Engineer: The target is a gas vesicle protein from Streptomyces, possibly just one domain. Where does this antibody Fv sit on it?

Target: MYLIHAHLRAPTGASLPYDAARRALALARPEERIEHVSAHPLALPHPVLGFYVLADSLDTAEGRVAQVCLRLLRDCHELAGWVLHRAEAPLVAPLGQGLLGPRETSSERSGLRRK

Starting design: VH: QVQLVQSGAEVKKPGASVKVSCKAFGYTFTSHYMHWVRQAPGQGLEWVGWIYPYNGYTNYAQKFQGRVTMTRDTSISTAYMELSRLRSDDTAVYYCARIDSDSDGLGIWGQGTMVTVSS VL: DIQMTQSPSSVSASVGDRVTIACRASESRIKISNWYQQRPGKAPQLLIYANSNLHSGVPSRFSGSGSGTDFTLTINSLQPEDFATYYCQQDNGLSVTFGGGTKLEIK

A model of the two together, with the target as the first chain:
């Protein structure tokens, strides 16, 4: 289980829709193995969607999250003009987290990022 | 059954403008971005921009800012790309394209419109 | 805008060969690429989306992968219809960029 943060840059004056996480989860395909999505609309410098992904590698998890986010930006007209800034694991201090079920943090050889 | 049908070939002189049309069939025109991509003879693909027909919002590649205008007419499900102040290096095939709903790439392409700019 | 550097610009190969085409993005933000095939005089056709997913009707001899900024397209056991030009592509939800293309020629 990987936690991937998608950082979404808004056009001037826009806010992340309140249901963006629900819509992202609904747009995920079964083969993408997205288990849960959380929203952090006040995150700086950009709003964040947190994705919990079952994948065989960090690169696969990040690619799947990027794809779901691009689909969200494409299919949700309230998000027109938004940009996927990056999709990456949050940096997490080495606190002994392994690959676990839905949790705020997980560790992997590629380094996880703090939420 | 999703299909994009473009207007016919154009021959223009330098300094003129050209307007290429792309009529959409088999889907809800306003719900999908329309992309424009060009290809000069013997050259690679070059993204020109997109229009979102629902609200008419556009985004253009930096190279085309100030010379390209994308519009649409939702009553006839048609997108347009107009390129002004044409020069010889604007000679290309111009494609409209849409993301395929079953994939996340540009899976639906028009047949292309050849625009030739010559003296 | 993202820059996509594609290599080689051309490759000569024989039917039955295995060919690998590479693409590199100027930044690692997105980490996915799509791939297109274009035959002479035809519109481009989507081949692979999101690094490794085959578009409908694409033969299994095509495969793709991606890691960070590096993306590959592999064609196993080339067929005569595979001699075409191949393009990688990326977007960020706002702008789209294509690679320069790789022309695959019969040896």
């Amino acid at each position: 289980m990987y936690l991937i943060h998608a950082h979404l840059r808004a056009p001037t004056g826009a806010s992340l829709p309140y249901d963006a996480a629900r819509r992202a989860l609904a747009l995920a395909r079964p083969e993408e193995r997205i288990e849960h999505v959380s929203a952090h609309p006040l995150a700086l410098p950009h709003p964040v969607l947190g994705f919990y992904v079952l994948a065989d590698s960090l690169d696969t998890a990040e690619g799947r999250v990027a794809q779901v986010c691009l689909r969200l930006l494409r299919d949700c007209h309230e998000l027109a003009g938004w940009v996927l800034h990056r999709a990456e694991a949050p940096l997490v201090a080495p606190l002994g987290q392994g690959l676990l079920g839905p949790r705020e943090t997980s560790s992997e050889r590629s380094g996880l990022r703090r939420k | 059954q999703v299909q994009l049908v473009q207007s016919g070939a154009e021959v223009k002189k330098p300094g003129a403008s050209v307007k290429v049309s792309c009529k959409a069939f088999g889907y809800t025109f306003t719900s999908h971005y329309m992309h424009w991509v060009r290809q000069a003879p013997g050259q690679g693909l070059e993204w020109v921009g997109w229009i979102y027909p629902y609200n008419g919002y556009t985004n253009y590649a930096q190279k085309f800012q100030g010379r390209v205008t994308m519009t649409r007419d939702t009553s006839i499900s048609t997108a347009y790309m107009e390129l002004s102040r044409l020069r010889s290096d604007d000679t290309a095939v111009y494609y409209c394209a849409r993301i395929d709903s079953d994939s996340d790439g540009l899976g639906i392409w028009g047949q292309g419109t050849m625009v030739t700019v010559s003296s | 805008d993202i820059q996509m550097t594609q290599s080689p610009s051309s490759v000569s190969a024989s039917v039955g060969d295995r060919v690998t085409i590479a693409c590199r993005a100027s930044e690692s933000r997105i980490k996915i690429s799509n791939w297109y095939q274009q035959r002479p005089g035809k519109a481009p056709q989507l081949l692979i989306y999101a690094n490794s997913n085959l578009h409908s009707g694409v033969p299994s001899r095509f495969s793709g992968s991606g890691s960070g900024t590096d993306f590959t397209l592999t064609i196993n056991s080339l067929q005569p219809e595979d001699f075409a030009t191949y393009y990688c592509q990326q977007d960020n939800g706002l702008s789209v960029t294509f690679g320069g293309g790789t022309k695959l020629e019969i040896k």

Analyst: Against a helix spanning target Asp59 to Arg74, a strand from Val83 to Glu88, and nearby loops. Every structure and binding effect we discuss is computed, not measured. Numbering is sequential along each chain, and each mutant is built on and compared with the template, the best design so far.

Engineer: Heavy Ser103 only grazes target Arg29 and Arg74. What does Ser103→Trp do?

Analyst: It is predicted to bind far worse, with no reliable placement on the target. The bulky ring may crowd those arginines.

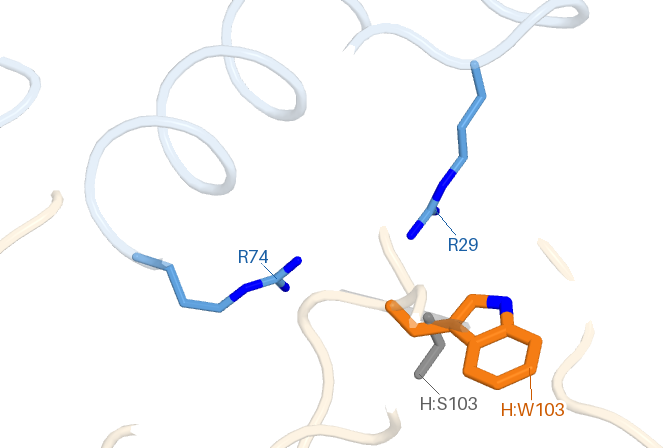
Heavy Ser103→Trp overlaid on the template's pose near target Arg29 and Arg74, with the old side chain gray, the new orange and target residues blue. Here and below, any dashes link polar atoms that lie close in one sampled model; the text counts only contacts that most of the models share.

Engineer: Heavy Asp104 forms salt bridges with target Arg29, Arg71 and Arg74, hydrogen-bonds and packs with Gln67, and lies near the like-charged Glu32. What about Asp104→Ser?

Analyst: Predicted binding is far worse, and the pose becomes uncertain. A small neutral side chain probably cannot hold three arginines.

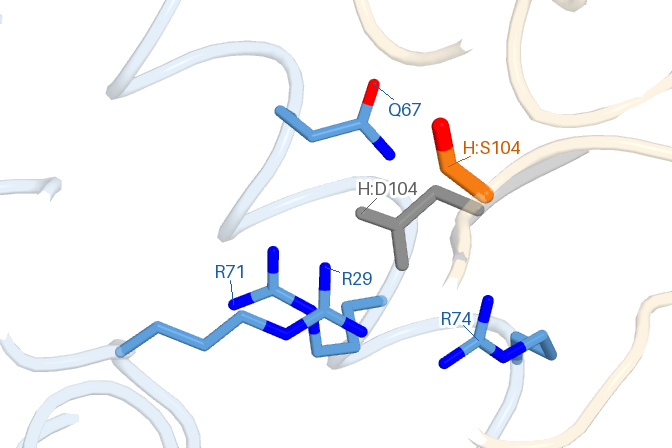
Heavy Asp104→Ser overlaid on the template's pose, with target Arg29, Gln67, Arg71 and Arg74.

Engineer: Light Asn92 rests against target Val83 and shares a backbone hydrogen bond with Leu84. And Asn92→Ile?

Analyst: That mutant is predicted to bind worse and has no dependable pose. Branching close to the backbone might disturb the pairing.

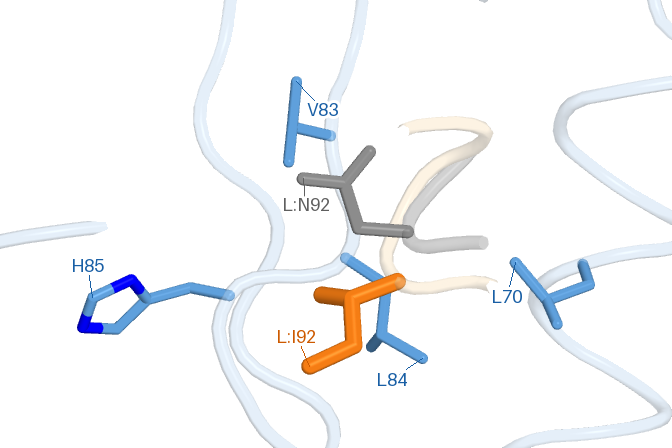
Light Asn92→Ile with target Leu70, Val83, Leu84 and His85.

Engineer: Light Arg29 lies against target His85 and Arg86, its backbone bonded to that of Ala87. How does Arg29→Ser fare?

Analyst: It is predicted to bind better and becomes the template. Serine loses the His85 packing but keeps the other two contacts. Removing a positive charge beside target Arg86 may help in this setting.

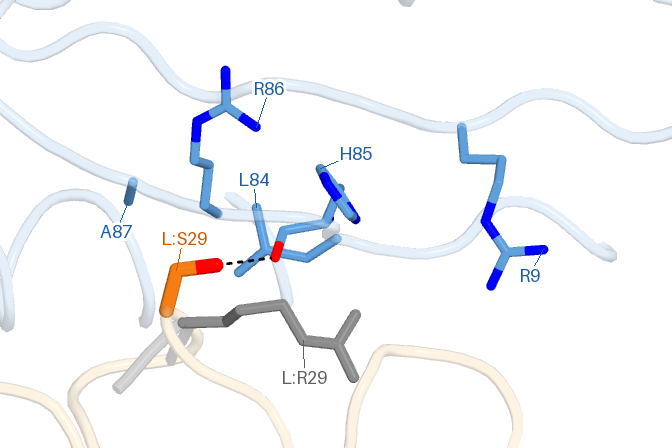
Light Arg29→Ser with target His85, Arg86 and Ala87.

Engineer: Heavy Ser31 has no lasting contact with the target. What comes of Ser31→Asp?

Analyst: Better predicted binding, so the swap is carried forward. Aspartate makes no consistent contact either, so contacts don't explain the gain.

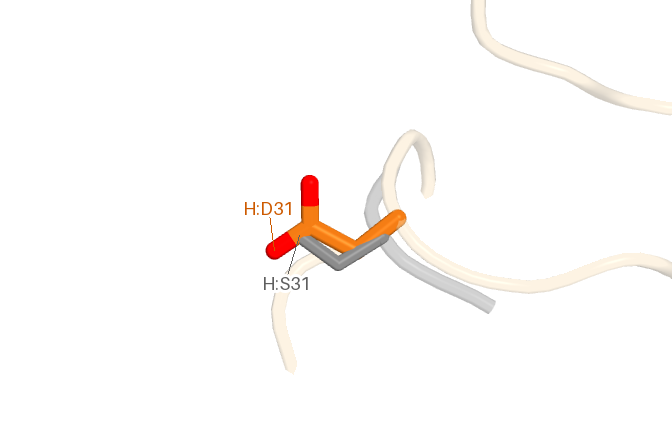
Heavy Ser31→Asp, with no target residue near enough to draw.

Engineer: Heavy Asp104 still bridges the three target arginines and hydrogen-bonds to Gln67. What about Asp104→Tyr?

Analyst: The mutant is predicted to bind far worse, without a trustworthy pose. Small and large neutral replacements both suffer, which points to the negative charge as what matters.

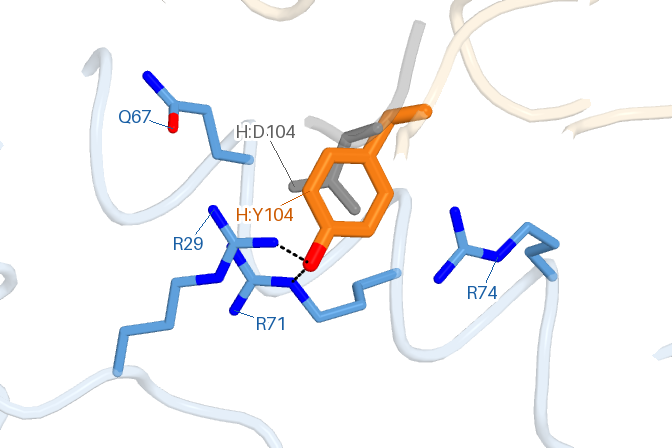
Heavy Asp104→Tyr with target Arg29, Gln67, Arg71 and Arg74.

Engineer: Light Ser33 makes no regular target contact. And Ser33→Val?

Analyst: Binding is predicted to be far worse, and no clear pose emerges. Contacts offer no explanation, though valine might distort the loop carrying light residues 29 to 32.

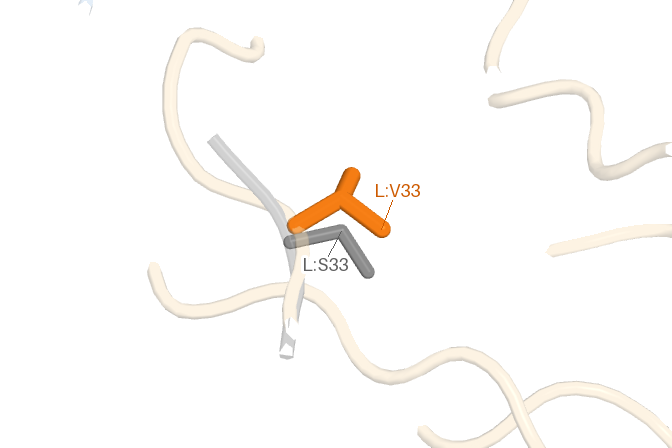
Light Ser33→Val, with no target residue within drawing range.

Engineer: Light Asn92 still meets target Val83 and Leu84. What does Asn92→Met give?

Analyst: Far worse predicted binding. The backbone bond to Leu84 survives, but the Val83 packing goes. Light Leu94 also leaves target Gly81, and heavy Ser101 loses its bond to target Arg29, although heavy Tyr52 and Asp104 gain packing against target Ala80 and Gln67, respectively. The longer side chain may shift the whole fit.

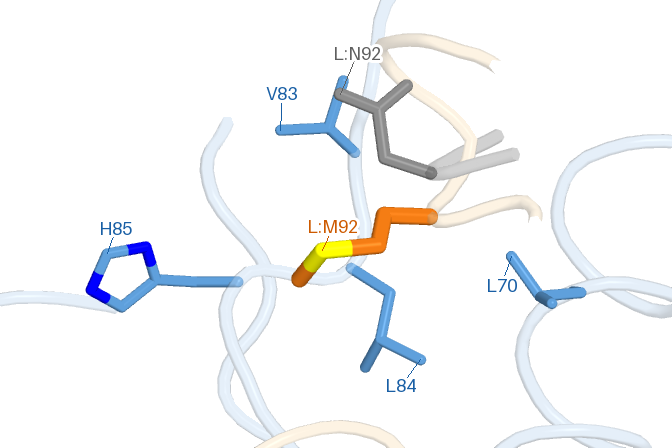
Light Asn92→Met with target Leu70, Val83, Leu84 and His85.

Engineer: Light Leu94 sits against target Gly81 and Val83. How about Leu94→Ile?

Analyst: It is predicted to bind far worse, and its placement is unresolved. These side chains are equal in size and both hydrophobic, so shape is the likely issue.

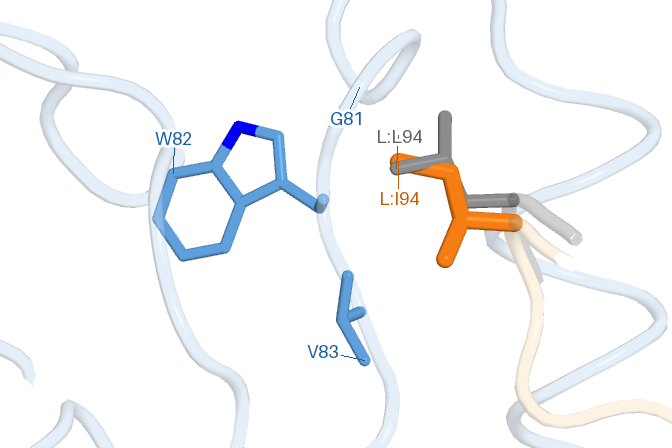
Light Leu94→Ile with target Gly81, Trp82 and Val83.

Engineer: Light Ser29 now hydrogen-bonds to the backbone of target His85, besides touching Arg86 and pairing with Ala87. What happens with Ser29→Tyr?

Analyst: Predicted binding gets worse. Tyrosine keeps only the Arg86 packing. Heavy Tyr52 loses a hydrogen bond to target His77, while heavy Asp104 gains packing against target Gln67. The ring may push the loop off the strand.

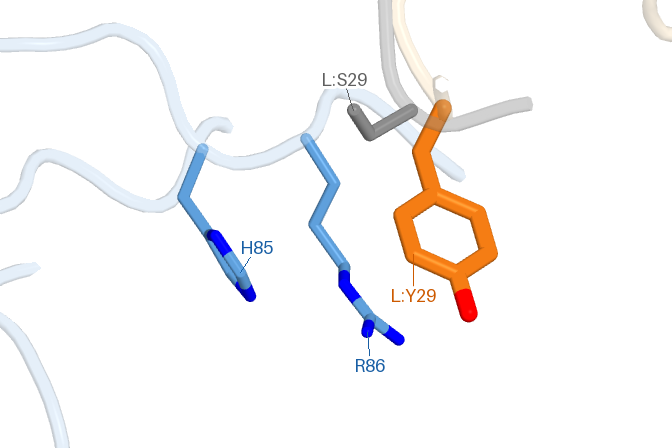
Light Ser29→Tyr with target His85 and Arg86.

Engineer: And light Ser29→Asp, from those same contacts with target His85, Arg86 and Ala87?

Analyst: This one is also predicted to bind worse. It keeps the Arg86 packing and Ala87 bond and adds a salt bridge to Arg86, but loses the His85 bond and sits near target Glu88. That loss and the repulsion may outweigh the bridge.

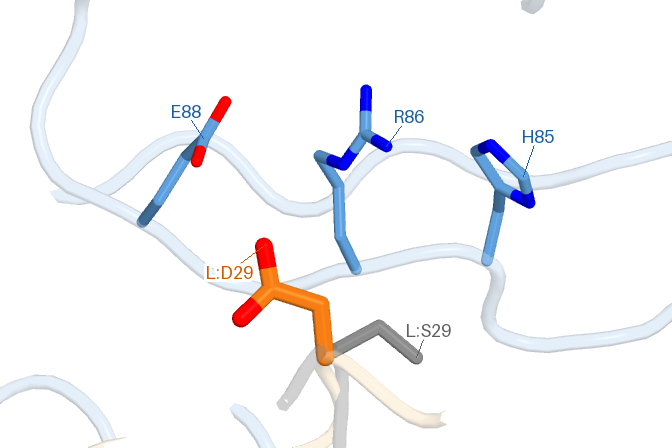
Light Ser29→Asp with target His85, Arg86 and Glu88.

Engineer: Light Asp91 just brushes target Leu70. What does Asp91→Leu do?

Analyst: The prediction is far worse binding. Leucine does pack against Leu70, heavy Asp31 bonds to target His77, and heavy Tyr52 and Tyr57 reach target Ala80. But light Ser29, Ile32 and Asn92 lose their respective contacts with target Ala87, Gly63 and Val83. The Fv may tilt toward its heavy chain at the light chain's expense.

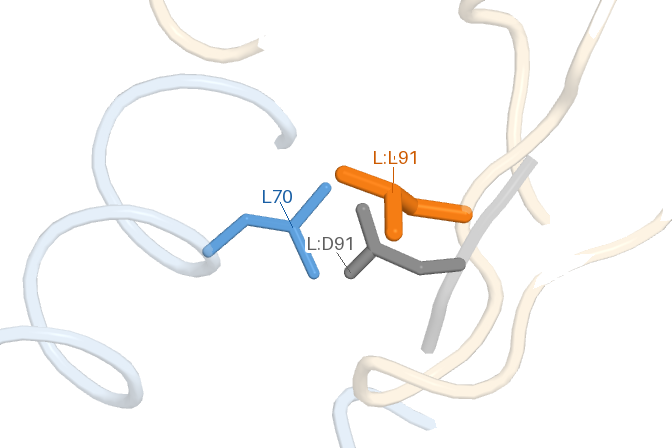
Light Asp91→Leu with target Leu70.

Engineer: The template's light Ser29 still contacts target His85, Arg86 and Ala87. What about Ser29→Arg?

Analyst: It is predicted to bind better and becomes the template. Arginine packs against His85 and Arg86 despite the latter's like charge, hydrogen-bonds to His85 and keeps the Ala87 bond. Heavy Tyr52 also reaches target Ala80. The extra contacts may help, yet this reverses an earlier favorable swap. Heavy Asp31 may have changed the preference, or the predictions may simply vary.

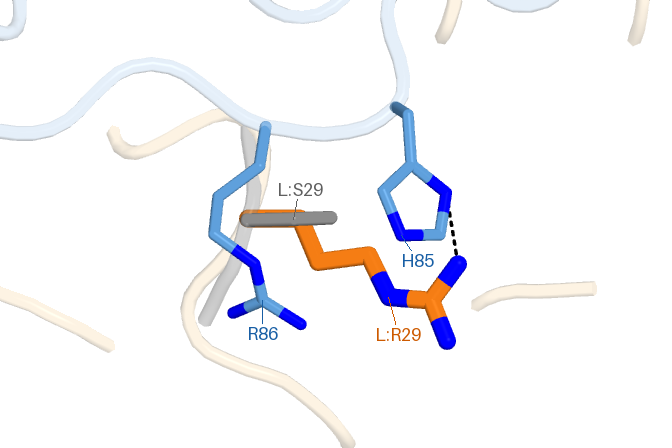
Light Ser29→Arg with target His85 and Arg86.

Engineer: Heavy Tyr54 leans on target His77. How does Tyr54→Ser fare?

Analyst: It is expected to bind far worse, with no convincing pose. Serine is probably too small to replace the ring's contact with histidine.

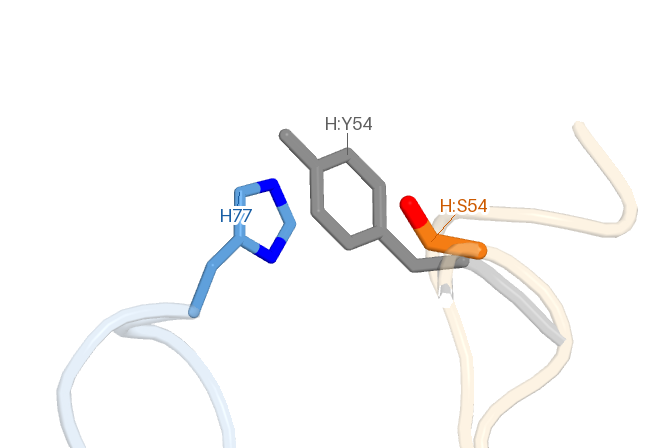
Heavy Tyr54→Ser overlaid on the template's pose, with target His77.

Engineer: And light Asn92→Val, where asparagine touches target Val83 and pairs with Leu84?

Analyst: Far worse binding is predicted, and the pose is uncertain. All three hydrophobic replacements fall behind, suggesting that asparagine's polarity or backbone preferences support this loop.

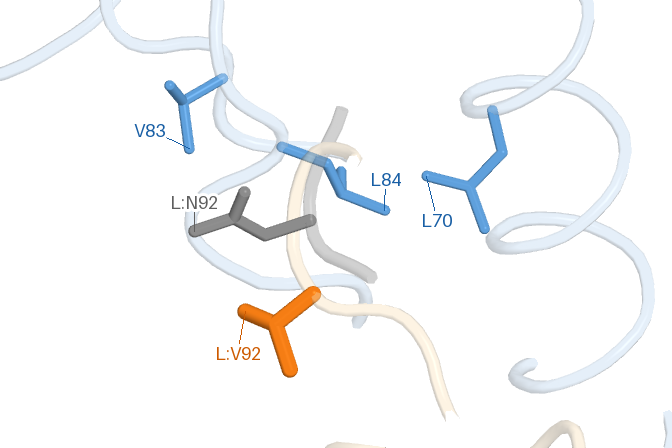
Light Asn92→Val with target Leu70, Val83 and Leu84.

Engineer: Which design is best overall?

Analyst: The template with heavy Asp31 and light Arg29: VH: QVQLVQSGAEVKKPGASVKVSCKAFGYTFTDHYMHWVRQAPGQGLEWVGWIYPYNGYTNYAQKFQGRVTMTRDTSISTAYMELSRLRSDDTAVYYCARIDSDSDGLGIWGQGTMVTVSS VL: DIQMTQSPSSVSASVGDRVTIACRASESRIKISNWYQQRPGKAPQLLIYANSNLHSGVPSRFSGSGSGTDFTLTINSLQPEDFATYYCQQDNGLSVTFGGGTKLEIK

It is predicted to bind far better than the start, with a confidently modelled interface. Because light position 29 returns to arginine, the only net swap is heavy Ser31→Asp. It has no persistent target contact, so the reason remains open; longer-range attraction to the target's arginines is one possibility.

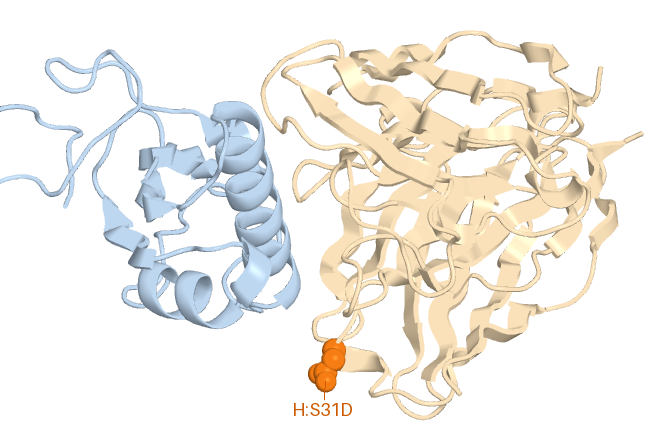
The whole final complex, target pale blue and binder pale orange, with heavy Ser31→Asp as orange spheres.

Engineer: So what does this target want from a binder?

Analyst: On the heavy chain, the predictions favor a negative charge at 104 facing target Arg29, Arg71 and Arg74, tyrosine at 54 against target His77, and aspartate at 31. Heavy Tyr33 and Ile99 contact target Arg74, and heavy Tyr52 meets target His77, but no mutant tests them.

On the light chain, they favor backbone bonds from positions 29 and 92 to the target strand, with arginine or serine at 29, asparagine at 92 and leucine at 94. Light Ile30, Lys31 and Ile32, also untested, add packing and a salt bridge to target Glu62.

The predictions argue against neutralizing heavy 104, shrinking heavy 54 or placing tryptophan at heavy 103. On the light chain, they disfavor tyrosine or aspartate at 29, isoleucine at 94, and the hydrophobic swaps tried at 33, 91 and 92, even where new contacts appear.